# Shaping a minibinder against a DUF5615 protein

The target is a DUF5615 domain-containing protein, possibly just one domain of it. Its site combines an exposed strand edge with a neighbouring helical face.

Target sequence: MKFLLDANLSPETADFLRRLFFDAKSLIEMGLGGLDDEEVIRLARKEGRAVITFDLDFGEIFYFSDPRQRGGAIVLRLEDQRVENVNAVLEAFLDRWKSKKNLKTLGRKLIILEQDRFRIIS

Starting binder, 69 residues: QEEEEIRVGGLTMITGQDRLERHPIAIRLREALARSSGPLRRLTRRALFLFVAQGPREEALAQRVLALN

Predicted structure:
């Protein structure tokens, strides 16, 4: 599963995901931190990546978008947004799906990821 | 309308998504969204998304928005 990290996430998290053997890119690393949500969705779809973001407004845009014209998305809803906590939450979530070989089924879904729970929205 | 929780690798999975989409509030919001325009449409769209995405804790906002429609 491939990821595109929105500009509101640290590039350190992209490095962390790559150390876990995921294909991850950061908009900050790409010099594209100025893209709006629609442009991010289009770029992610073009590259076959799921977006990771803190922005619930992105989630709303994604939810109402054409399912055939989008990848997946993970919206982080965390009170503690320090990189170490973000990395821990993402690792715990992704490790669960790795074990069950279900990562492919997440590729077009919207996920609301909280500290100790998550919700999958089709 | 209840949410179901399942523990998965140290995380709780909320699995009642289909029921939230079929919840009477979500149905009414979707119907209102189809008829709405302007700022009310934007508010109704957000209320529907928040209810589906964050569950019953958004019911108060959803009810207030339905009353405006």
């Amino acid at each position: 599963m491939k990821f595109l990290l929105d500009a509101n996430l640290s590039p350190e998290t992209a490095d962390f995901l790559r150390r876990l053997f995921f294909d991850a890119k950061s908009l900050i690393e790409m010099g594209l931190g100025g893209l709006d949500d629609e442009e991010v969705i289009r770029l992610a779809r073009k590259e076959g990546r799921a977006v990771i973001t803190f922005d619930l407004d992105f989630g709303e845009i994604f939810y109402f978008s054409d399912p055939r014209q989008r990848g997946g998305a993970i919206v982080l809803r965390l009170e503690d947004q320090r990189v170490e906590n973000v990395n821990a939450v993402l690792e715990a979530f992704l490790d669960r799906w790795k074990s069950k070989k279900n990562l492919k089924t997440l590729g077009r879904k919207l996920i609301i990821l909280e500290q100790d729970r998550f919700r999958i929205i089709s | 309308q209840e949410e179901e929780e399942i523990r998965v690798g140290g995380l709780t999975m909320i699995t009642g998504q289909d029921r939230l989409e079929r919840h009477p509030i979500a149905i009414r919001l979707r119907e209102a969204l189809a008829r709405s325009s302007g700022p009310l449409r934007r508010l109704t769209r957000r209320a529907l998304f928040l209810f589906v995405a964050q569950g019953p804790r958004e019911e108060a906002l959803a009810q207030r928005v339905l009353a405006l429609n």

Structures and outcomes here are computed, not measured: each verdict rests on a predicted interface. Changed residues always belong to the binder, and the partners they touch belong to the target.

## The strand edge and helical face

Q: Trial 1 puts arginine in place of Ile14, aspartate in place of Glu21 and glutamate in place of Ala53. Ile14 lies against target Arg117 and Arg119, Glu21 hydrogen-bonds to Tyr63, and Ala53 touches Ile112. What follows?

A: The design ranks lower than the start, and its pose shifts. Glu53 gains salt bridges to Arg77 and Arg119, but Asp21 loses Tyr63, and Arg14 sits near Arg117, probably repelling it.

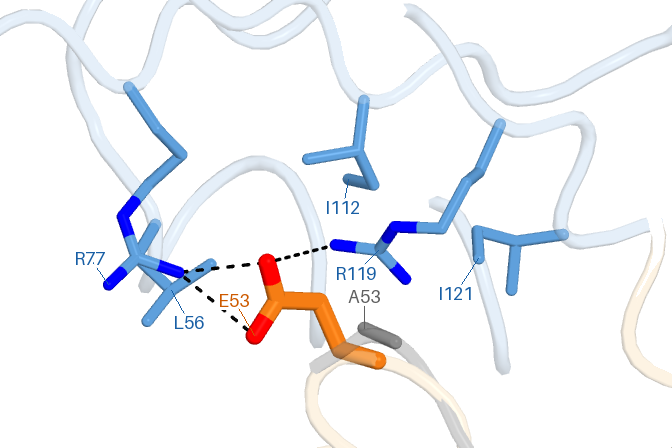
Glutamate in place of Ala53 near target Arg77, Ile112 and Arg119, with the old side chain gray, the new orange and target residues blue. Only one of the repeated predictions is pictured each time, with dashes for its possible hydrogen bonds; some don't hold up in repeat predictions, and the text doesn't count them.

Q: Trial 2 has phenylalanine in place of Ile14, tryptophan in place of Glu21, arginine in place of Phe49 and histidine in place of Arg57. Phe49 nestles among target Leu56, Gly59, Glu60, Tyr63 and Leu110, while Arg57 pairs with Glu114. How does it fare?

A: It ranks far lower, with no reliable placement. A charge in Phe49's largely nonpolar niche is a plausible cause.

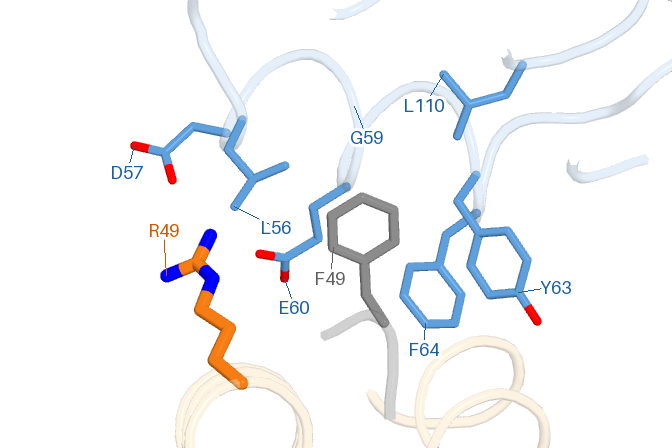
Arginine in place of Phe49, overlaid on the earlier pose near target Leu56, Glu60 and Tyr63.

Q: Trial 3 uses alanine in place of Val8, which touches target Arg96, methionine in place of Glu21 and asparagine in place of Phe49. What happens?

A: The predicted effect is strongly negative, and the pose is uncertain. Small, polar asparagine probably cannot fill the ring's space, though two other changes accompany it.

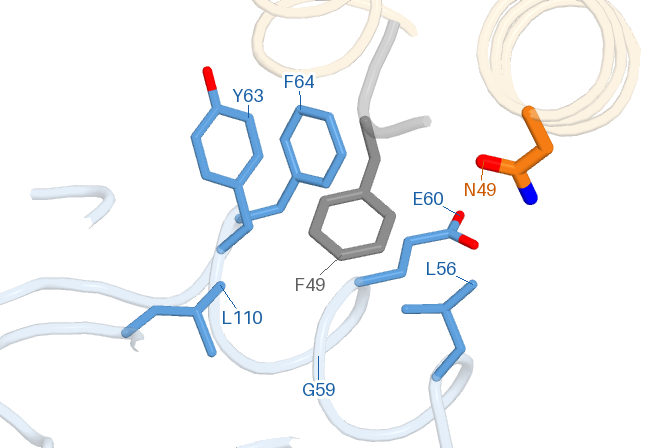
Asparagine in place of Phe49, overlaid on the earlier pose near target Leu56 and Tyr63.

Q: Trial 4 sets arginine in place of Leu20, methionine in place of Arg46 and glutamate in place of Ala53. Leu20 grazes target Arg119, and Arg46 bridges to Asp57 and Glu60. What is predicted?

A: It is expected to be a weaker binder. Arg20 finds no lasting partner, Met46 forfeits both salt bridges, and Glu53 reaches Arg77 but approaches acidic Glu114. Poorer charge matching may explain the drop.

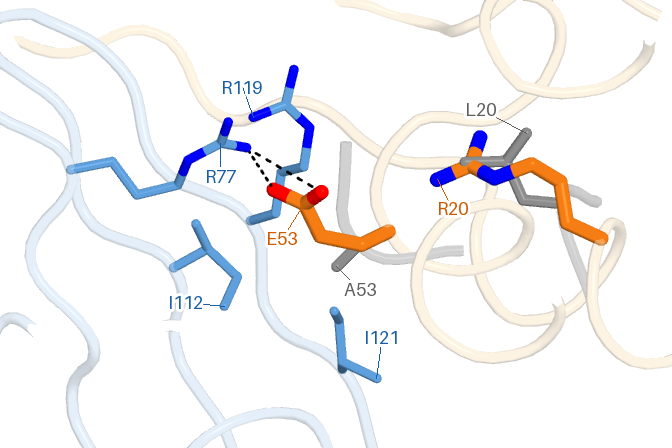
Glutamate in place of Ala53 and arginine in place of Leu20, with target Arg77, Ile112 and Arg119.

## The rim of the interface

Q: Trial 5 brings glutamate in place of Met13, lysine in place of Leu43 and aspartate in place of Gln54. Met13 touches target Phe118, Leu43 has no regular partner, and Gln54 skims Leu56, Arg77 and Arg119. How does it rank?

A: It ranks higher and becomes the running best. Glu13 keeps Phe118, Lys43 stays clear, and Asp54 bridges to Arg77 despite nearby Glu114. The added acids probably suit the target's basic residues.

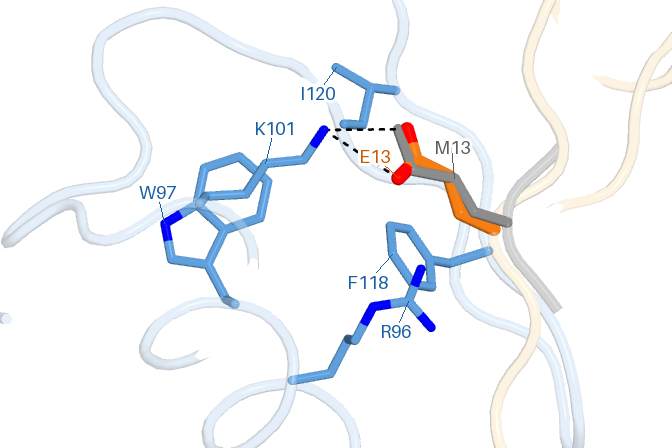
Glutamate in place of Met13, with target Arg96, Lys101 and Phe118.

Q: Trial 6 tries tryptophan in place of Ile6, which has no lasting contact, glutamate in place of Leu20 and lysine in place of Arg46, the partner of target Asp57 and Glu60. What results?

A: It is predicted to bind worse. Trp6 reaches Arg96 and Lys100, but Glu20 drifts from Arg119 and Lys46 bridges only to Asp57. Arginine's broader tip may serve two acids better.

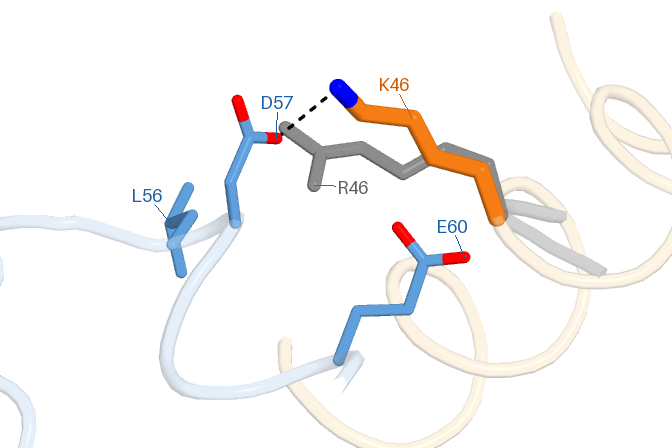
Lysine in place of Arg46, with target Asp57 and Glu60.

Q: Trial 7 has isoleucine in place of Leu20, proline in place of Ala60, glutamate in place of Leu61 and glutamine in place of Asn69. Only Leu20 even brushes the target. Does this matter?

A: The predicted effect is positive, and all four changes carry forward. Ile20 still only brushes Arg119, so the contacts do not explain the gain.

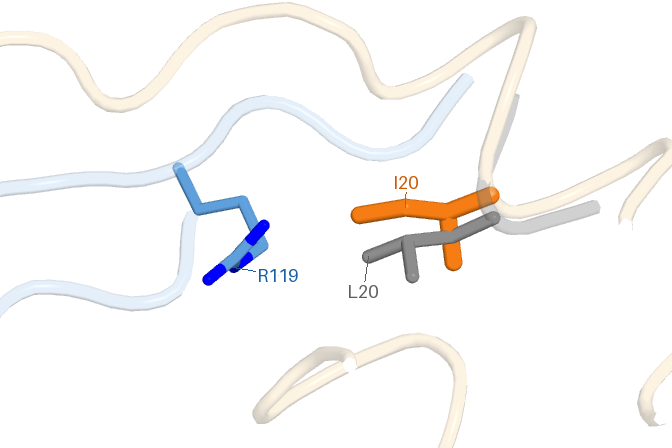
Isoleucine in place of Leu20, with target Arg119.

Q: Trial 8 puts asparagine in place of Gly10, isoleucine in place of Leu33, phenylalanine in place of Leu50 and asparagine in place of Ala53. The old residues meet target Asp116 (faintly), Phe64, Leu56 and Ile112, respectively. What follows?

A: The design ranks lower. Asn53 loses Ile112, and binder Arg45 loses its bridge to Glu60. Alanine may fit position 53 better than larger polar groups.

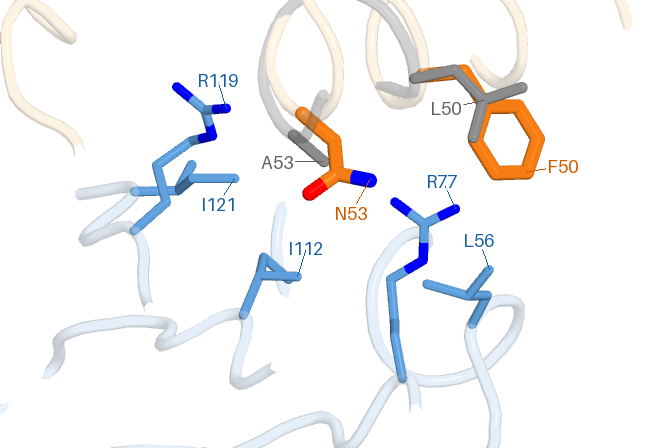
Asparagine in place of Ala53 and phenylalanine in place of Leu50, with target Leu56 and Ile112.

## The binder's second strand and third helix

Q: Trial 9 uses valine in place of Glu13, glycine in place of Arg45 and leucine in place of Phe49. In the running best, Glu13 bridges to target Lys101, while Arg45 bridges to Glu60 and leans on Phe64. How does it fare?

A: It ranks far lower and has no dependable pose. Shrinking both 45 and 49 probably undermines the helix's grip.

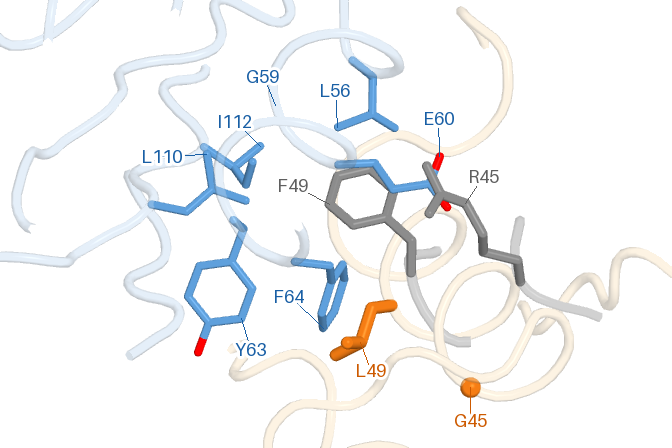
Leucine in place of Phe49 and glycine in place of Arg45, with target Glu60, Tyr63 and Phe64.

Q: Trial 10 has methionine in place of Leu11, glutamine in place of Glu13 and lysine in place of Arg45. Leu11 lies among target residues including Phe93, Leu113 and Phe118. What happens?

A: The ranking is about level, and the running best stays. Met11 keeps those neighbours and adds Arg96. Gln13 and Lys45 lose their salt bridges but retain Phe118 and Phe64, suggesting that long polar side chains can suffice.

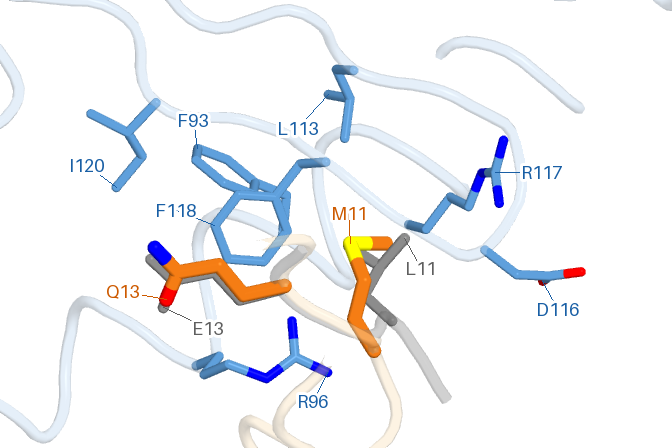
Methionine in place of Leu11 and glutamine in place of Glu13, with target Phe93, Arg96 and Phe118.

Q: Trial 11 sets leucine in place of Ile14, valine in place of Arg45 and isoleucine in place of Leu50, beside target Arg117, Glu60 and Leu56 respectively. What is predicted?

A: It is expected to be a much weaker binder. Leu14 and Ile50 keep their contacts, while Val45 loses the Glu60 bridge. Lysine lost that too without a net drop, so valine's short, branched shape may matter more.

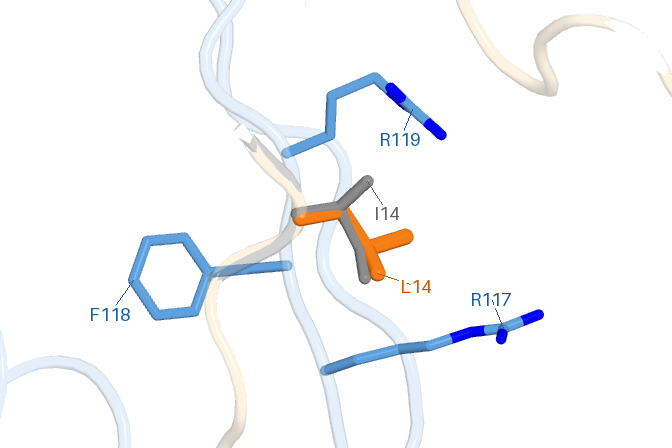
Leucine in place of Ile14, with target Arg117, Phe118 and Arg119.

Q: Trial 12 brings alanine in place of Gly10, arginine in place of Glu13 and methionine in place of Ile14, all along the target's Asp116 to Arg119 edge. How does it rank?

A: It ranks lower. Met14 trades Arg117 for Phe118, Arg13 loses the Lys101 bridge, and binder Glu21 releases Tyr63. Positive charge probably suits this basic neighbourhood poorly.

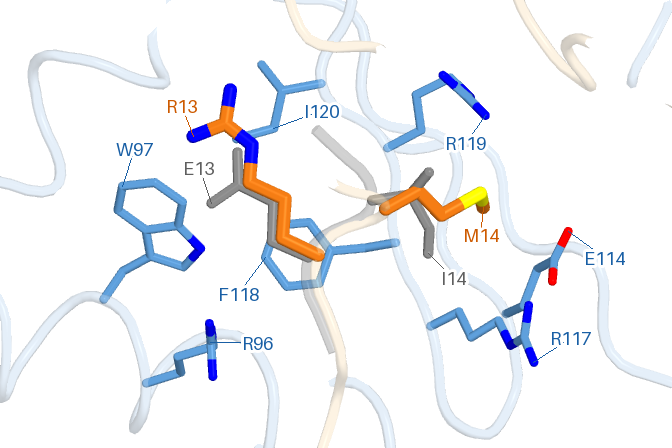
Methionine in place of Ile14 and arginine in place of Glu13, with target Arg96, Arg117 and Phe118.

Q: Trial 13 tries isoleucine in place of Leu11, threonine in place of Arg45, leucine in place of Phe49 and tyrosine in place of Arg57. The first three touch target Phe93, Phe64 and Tyr63 respectively, and Arg57 now lies near Arg117. What results?

A: The predicted effect is strongly negative, with no trustworthy pose. Disturbing strand and helix together probably leaves too little anchorage.

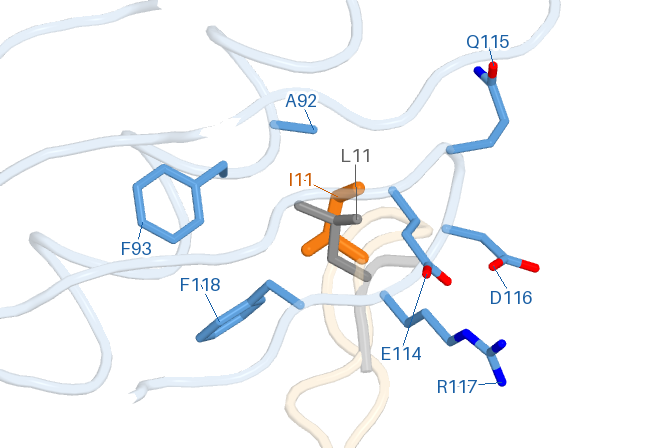
Isoleucine in place of Leu11, with target Ala92, Phe93 and Phe118.

Q: Trial 14 puts isoleucine in place of Leu11, phenylalanine in place of Gln17, isoleucine in place of Arg45 and glycine in place of Ala53. Gln17 rests against target Ile121, and Ala53 against Ile112. What follows?

A: The design ranks far lower and cannot be placed reliably. Branching near the backbone may fit badly at 11 and 45, and glycine may loosen the helix.

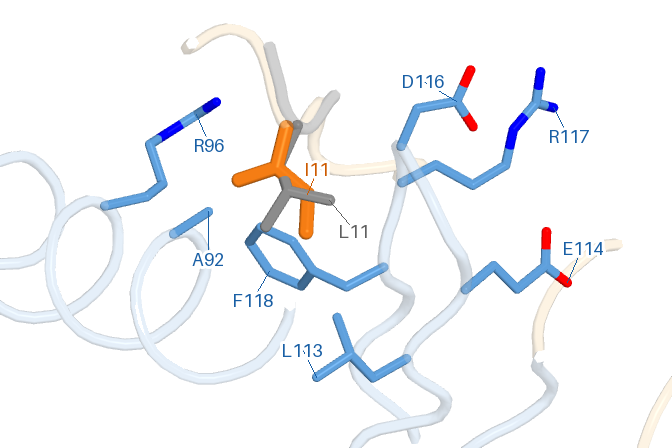
Isoleucine in place of Leu11, with target Ala92, Leu113 and Phe118.

Q: Trial 15 uses leucine in place of Glu13, asparagine in place of Ile14 and leucine in place of Arg45, which touch target Lys101, Arg117 and Glu60 respectively. How does it fare?

A: It is predicted to bind far worse. All three contacts vanish, although Leu13 gains Ile120. Nonpolar side chains at 13 and 45 seem ill matched to their charged surroundings.

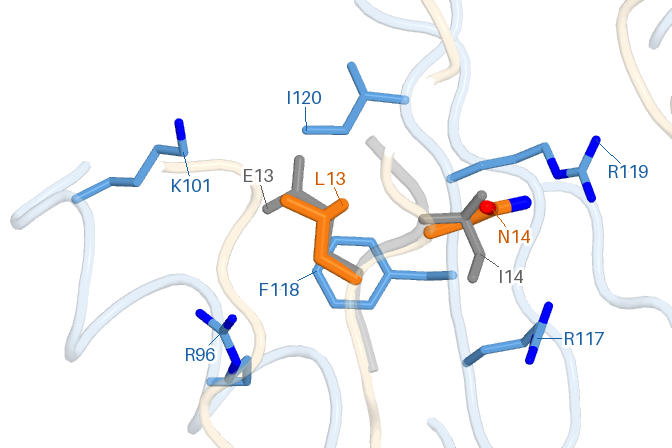
Leucine in place of Glu13 and asparagine in place of Ile14, with target Lys101, Arg117 and Ile120.

## The outer surface and paired strand

Q: Trial 16 has alanine in place of Glu2, glutamine in place of Ile27 and alanine in place of Glu58, none of which regularly touches the target. What happens?

A: It ranks higher and becomes the running best. The new residues also stay clear, but binder Gln17 gains a hydrogen bond to target Arg119. Any benefit is presumably indirect.

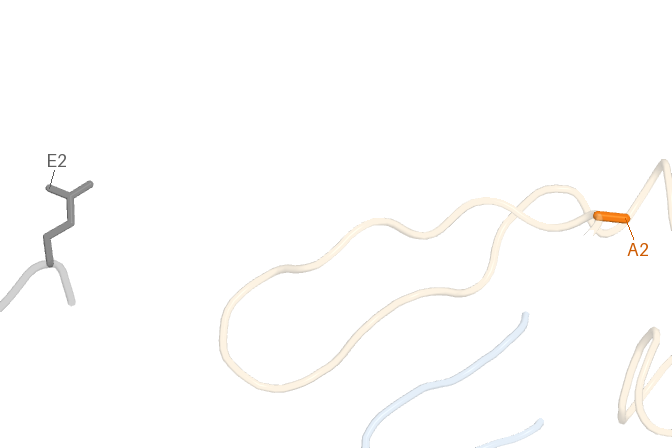
Alanine in place of Glu2, with the old binder overlaid on the new pose and no target residue close enough to draw.

Q: Trial 17 sets isoleucine in place of Thr12, isoleucine in place of Glu13 and methionine in place of Leu48. Thr12 pairs its backbone with target Asp116 and Phe118, Glu13 now bridges to Arg96 and Lys100, and Leu48 touches Phe64. What is predicted?

A: It is expected to be a much weaker binder. The pairing and Phe64 contact survive, but Ile13 loses both bridges and Gln17 its hydrogen bond. Losing polarity at 13 is again a suspect.

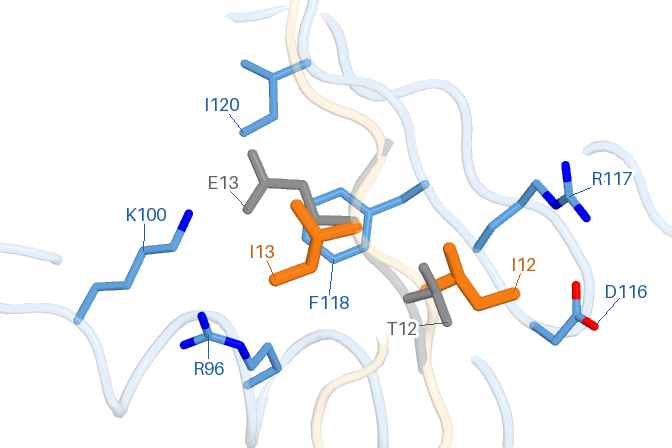
Isoleucine in place of both Thr12 and Glu13, with target Arg96, Lys100 and Phe118.

Q: Trial 18 brings aspartate in place of Glu3, glutamine in place of Leu11, tryptophan in place of Glu13 and isoleucine in place of Val52. Glu3 bridges to target Arg119, and Val52 touches Tyr63 and Ile121. How does it rank?

A: It ranks far lower. Ile52 holds its contacts, but Asp3 loses Arg119, Gln11 keeps only Asp116, and Trp13 makes no salt bridge. Binder Thr12 also loses its backbone bond to Phe118, suggesting a loosened strand.

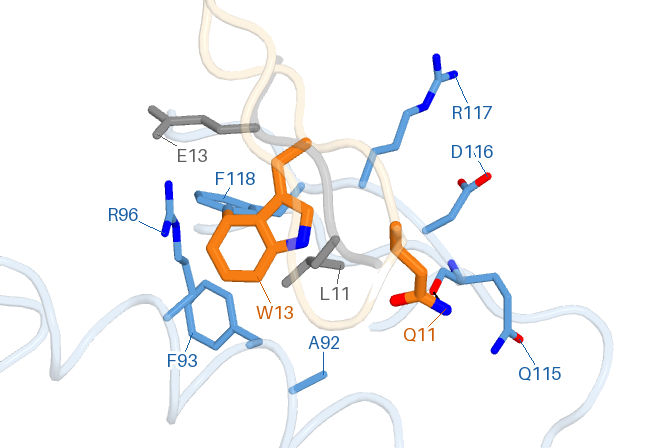
Tryptophan in place of Glu13 and glutamine in place of Leu11, with target Phe93, Asp116 and Phe118.

Q: Trial 19 tries leucine in place of Glu13, methionine in place of Arg30 and lysine in place of Arg57. Arg30 hydrogen-bonds to target Tyr63, and Arg57 again pairs with Glu114. What results?

A: The predicted effect is strongly negative. Leu13 gains Ile120 but loses its bridges, Met30 leaves Tyr63, and Lys57 sits near like-charged Arg117. These polar losses probably add up.

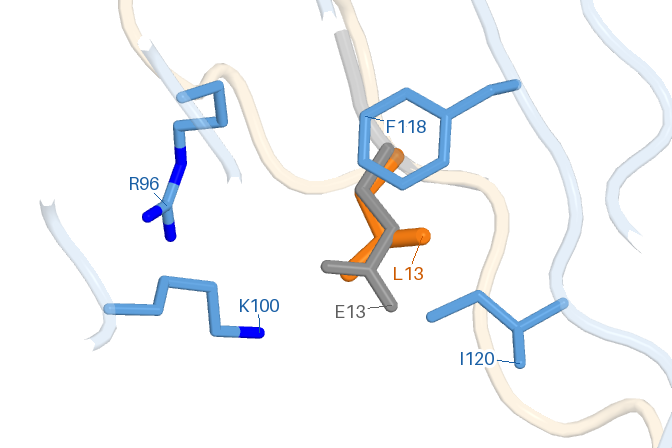
Leucine in place of Glu13, with target Arg96, Lys100 and Ile120.

## The whole interface

The overall best comes from trial 16 and carries the changes of trials 5, 7 and 16. It ranks far higher than the start, with a confidently predicted interface.

Final sequence: QAEEEIRVGGLTEITGQDRIERHPIAQRLREALARSSGPLRRKTRRALFLFVADGPRAEPEAQRVLALQ

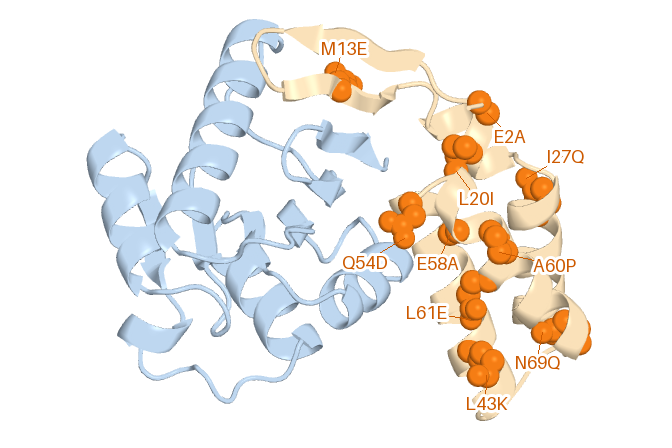
The final complex, with the target pale blue, the binder pale orange and changed side chains as orange spheres.

No change was tested alone, so the lessons are inferences. Along the target's strand edge, the predictions favor backbone pairing through binder Thr12 and Ile14, leucine or methionine at 11 against target Phe93 and Phe118, and glutamate or perhaps glutamine at 13.

On the helical face, they favor binder Phe49 against target Tyr63, a long basic residue at 45 beside Phe64, and Arg46 between Asp57 and Glu60. Nearby, they favor binder Ala53 against Ile112 and Asp54 facing Arg77.

The predictions argue against replacing Phe49, Ile14 or Ala53, against nonpolar or basic residues at 13, and against short or nonpolar ones at 45.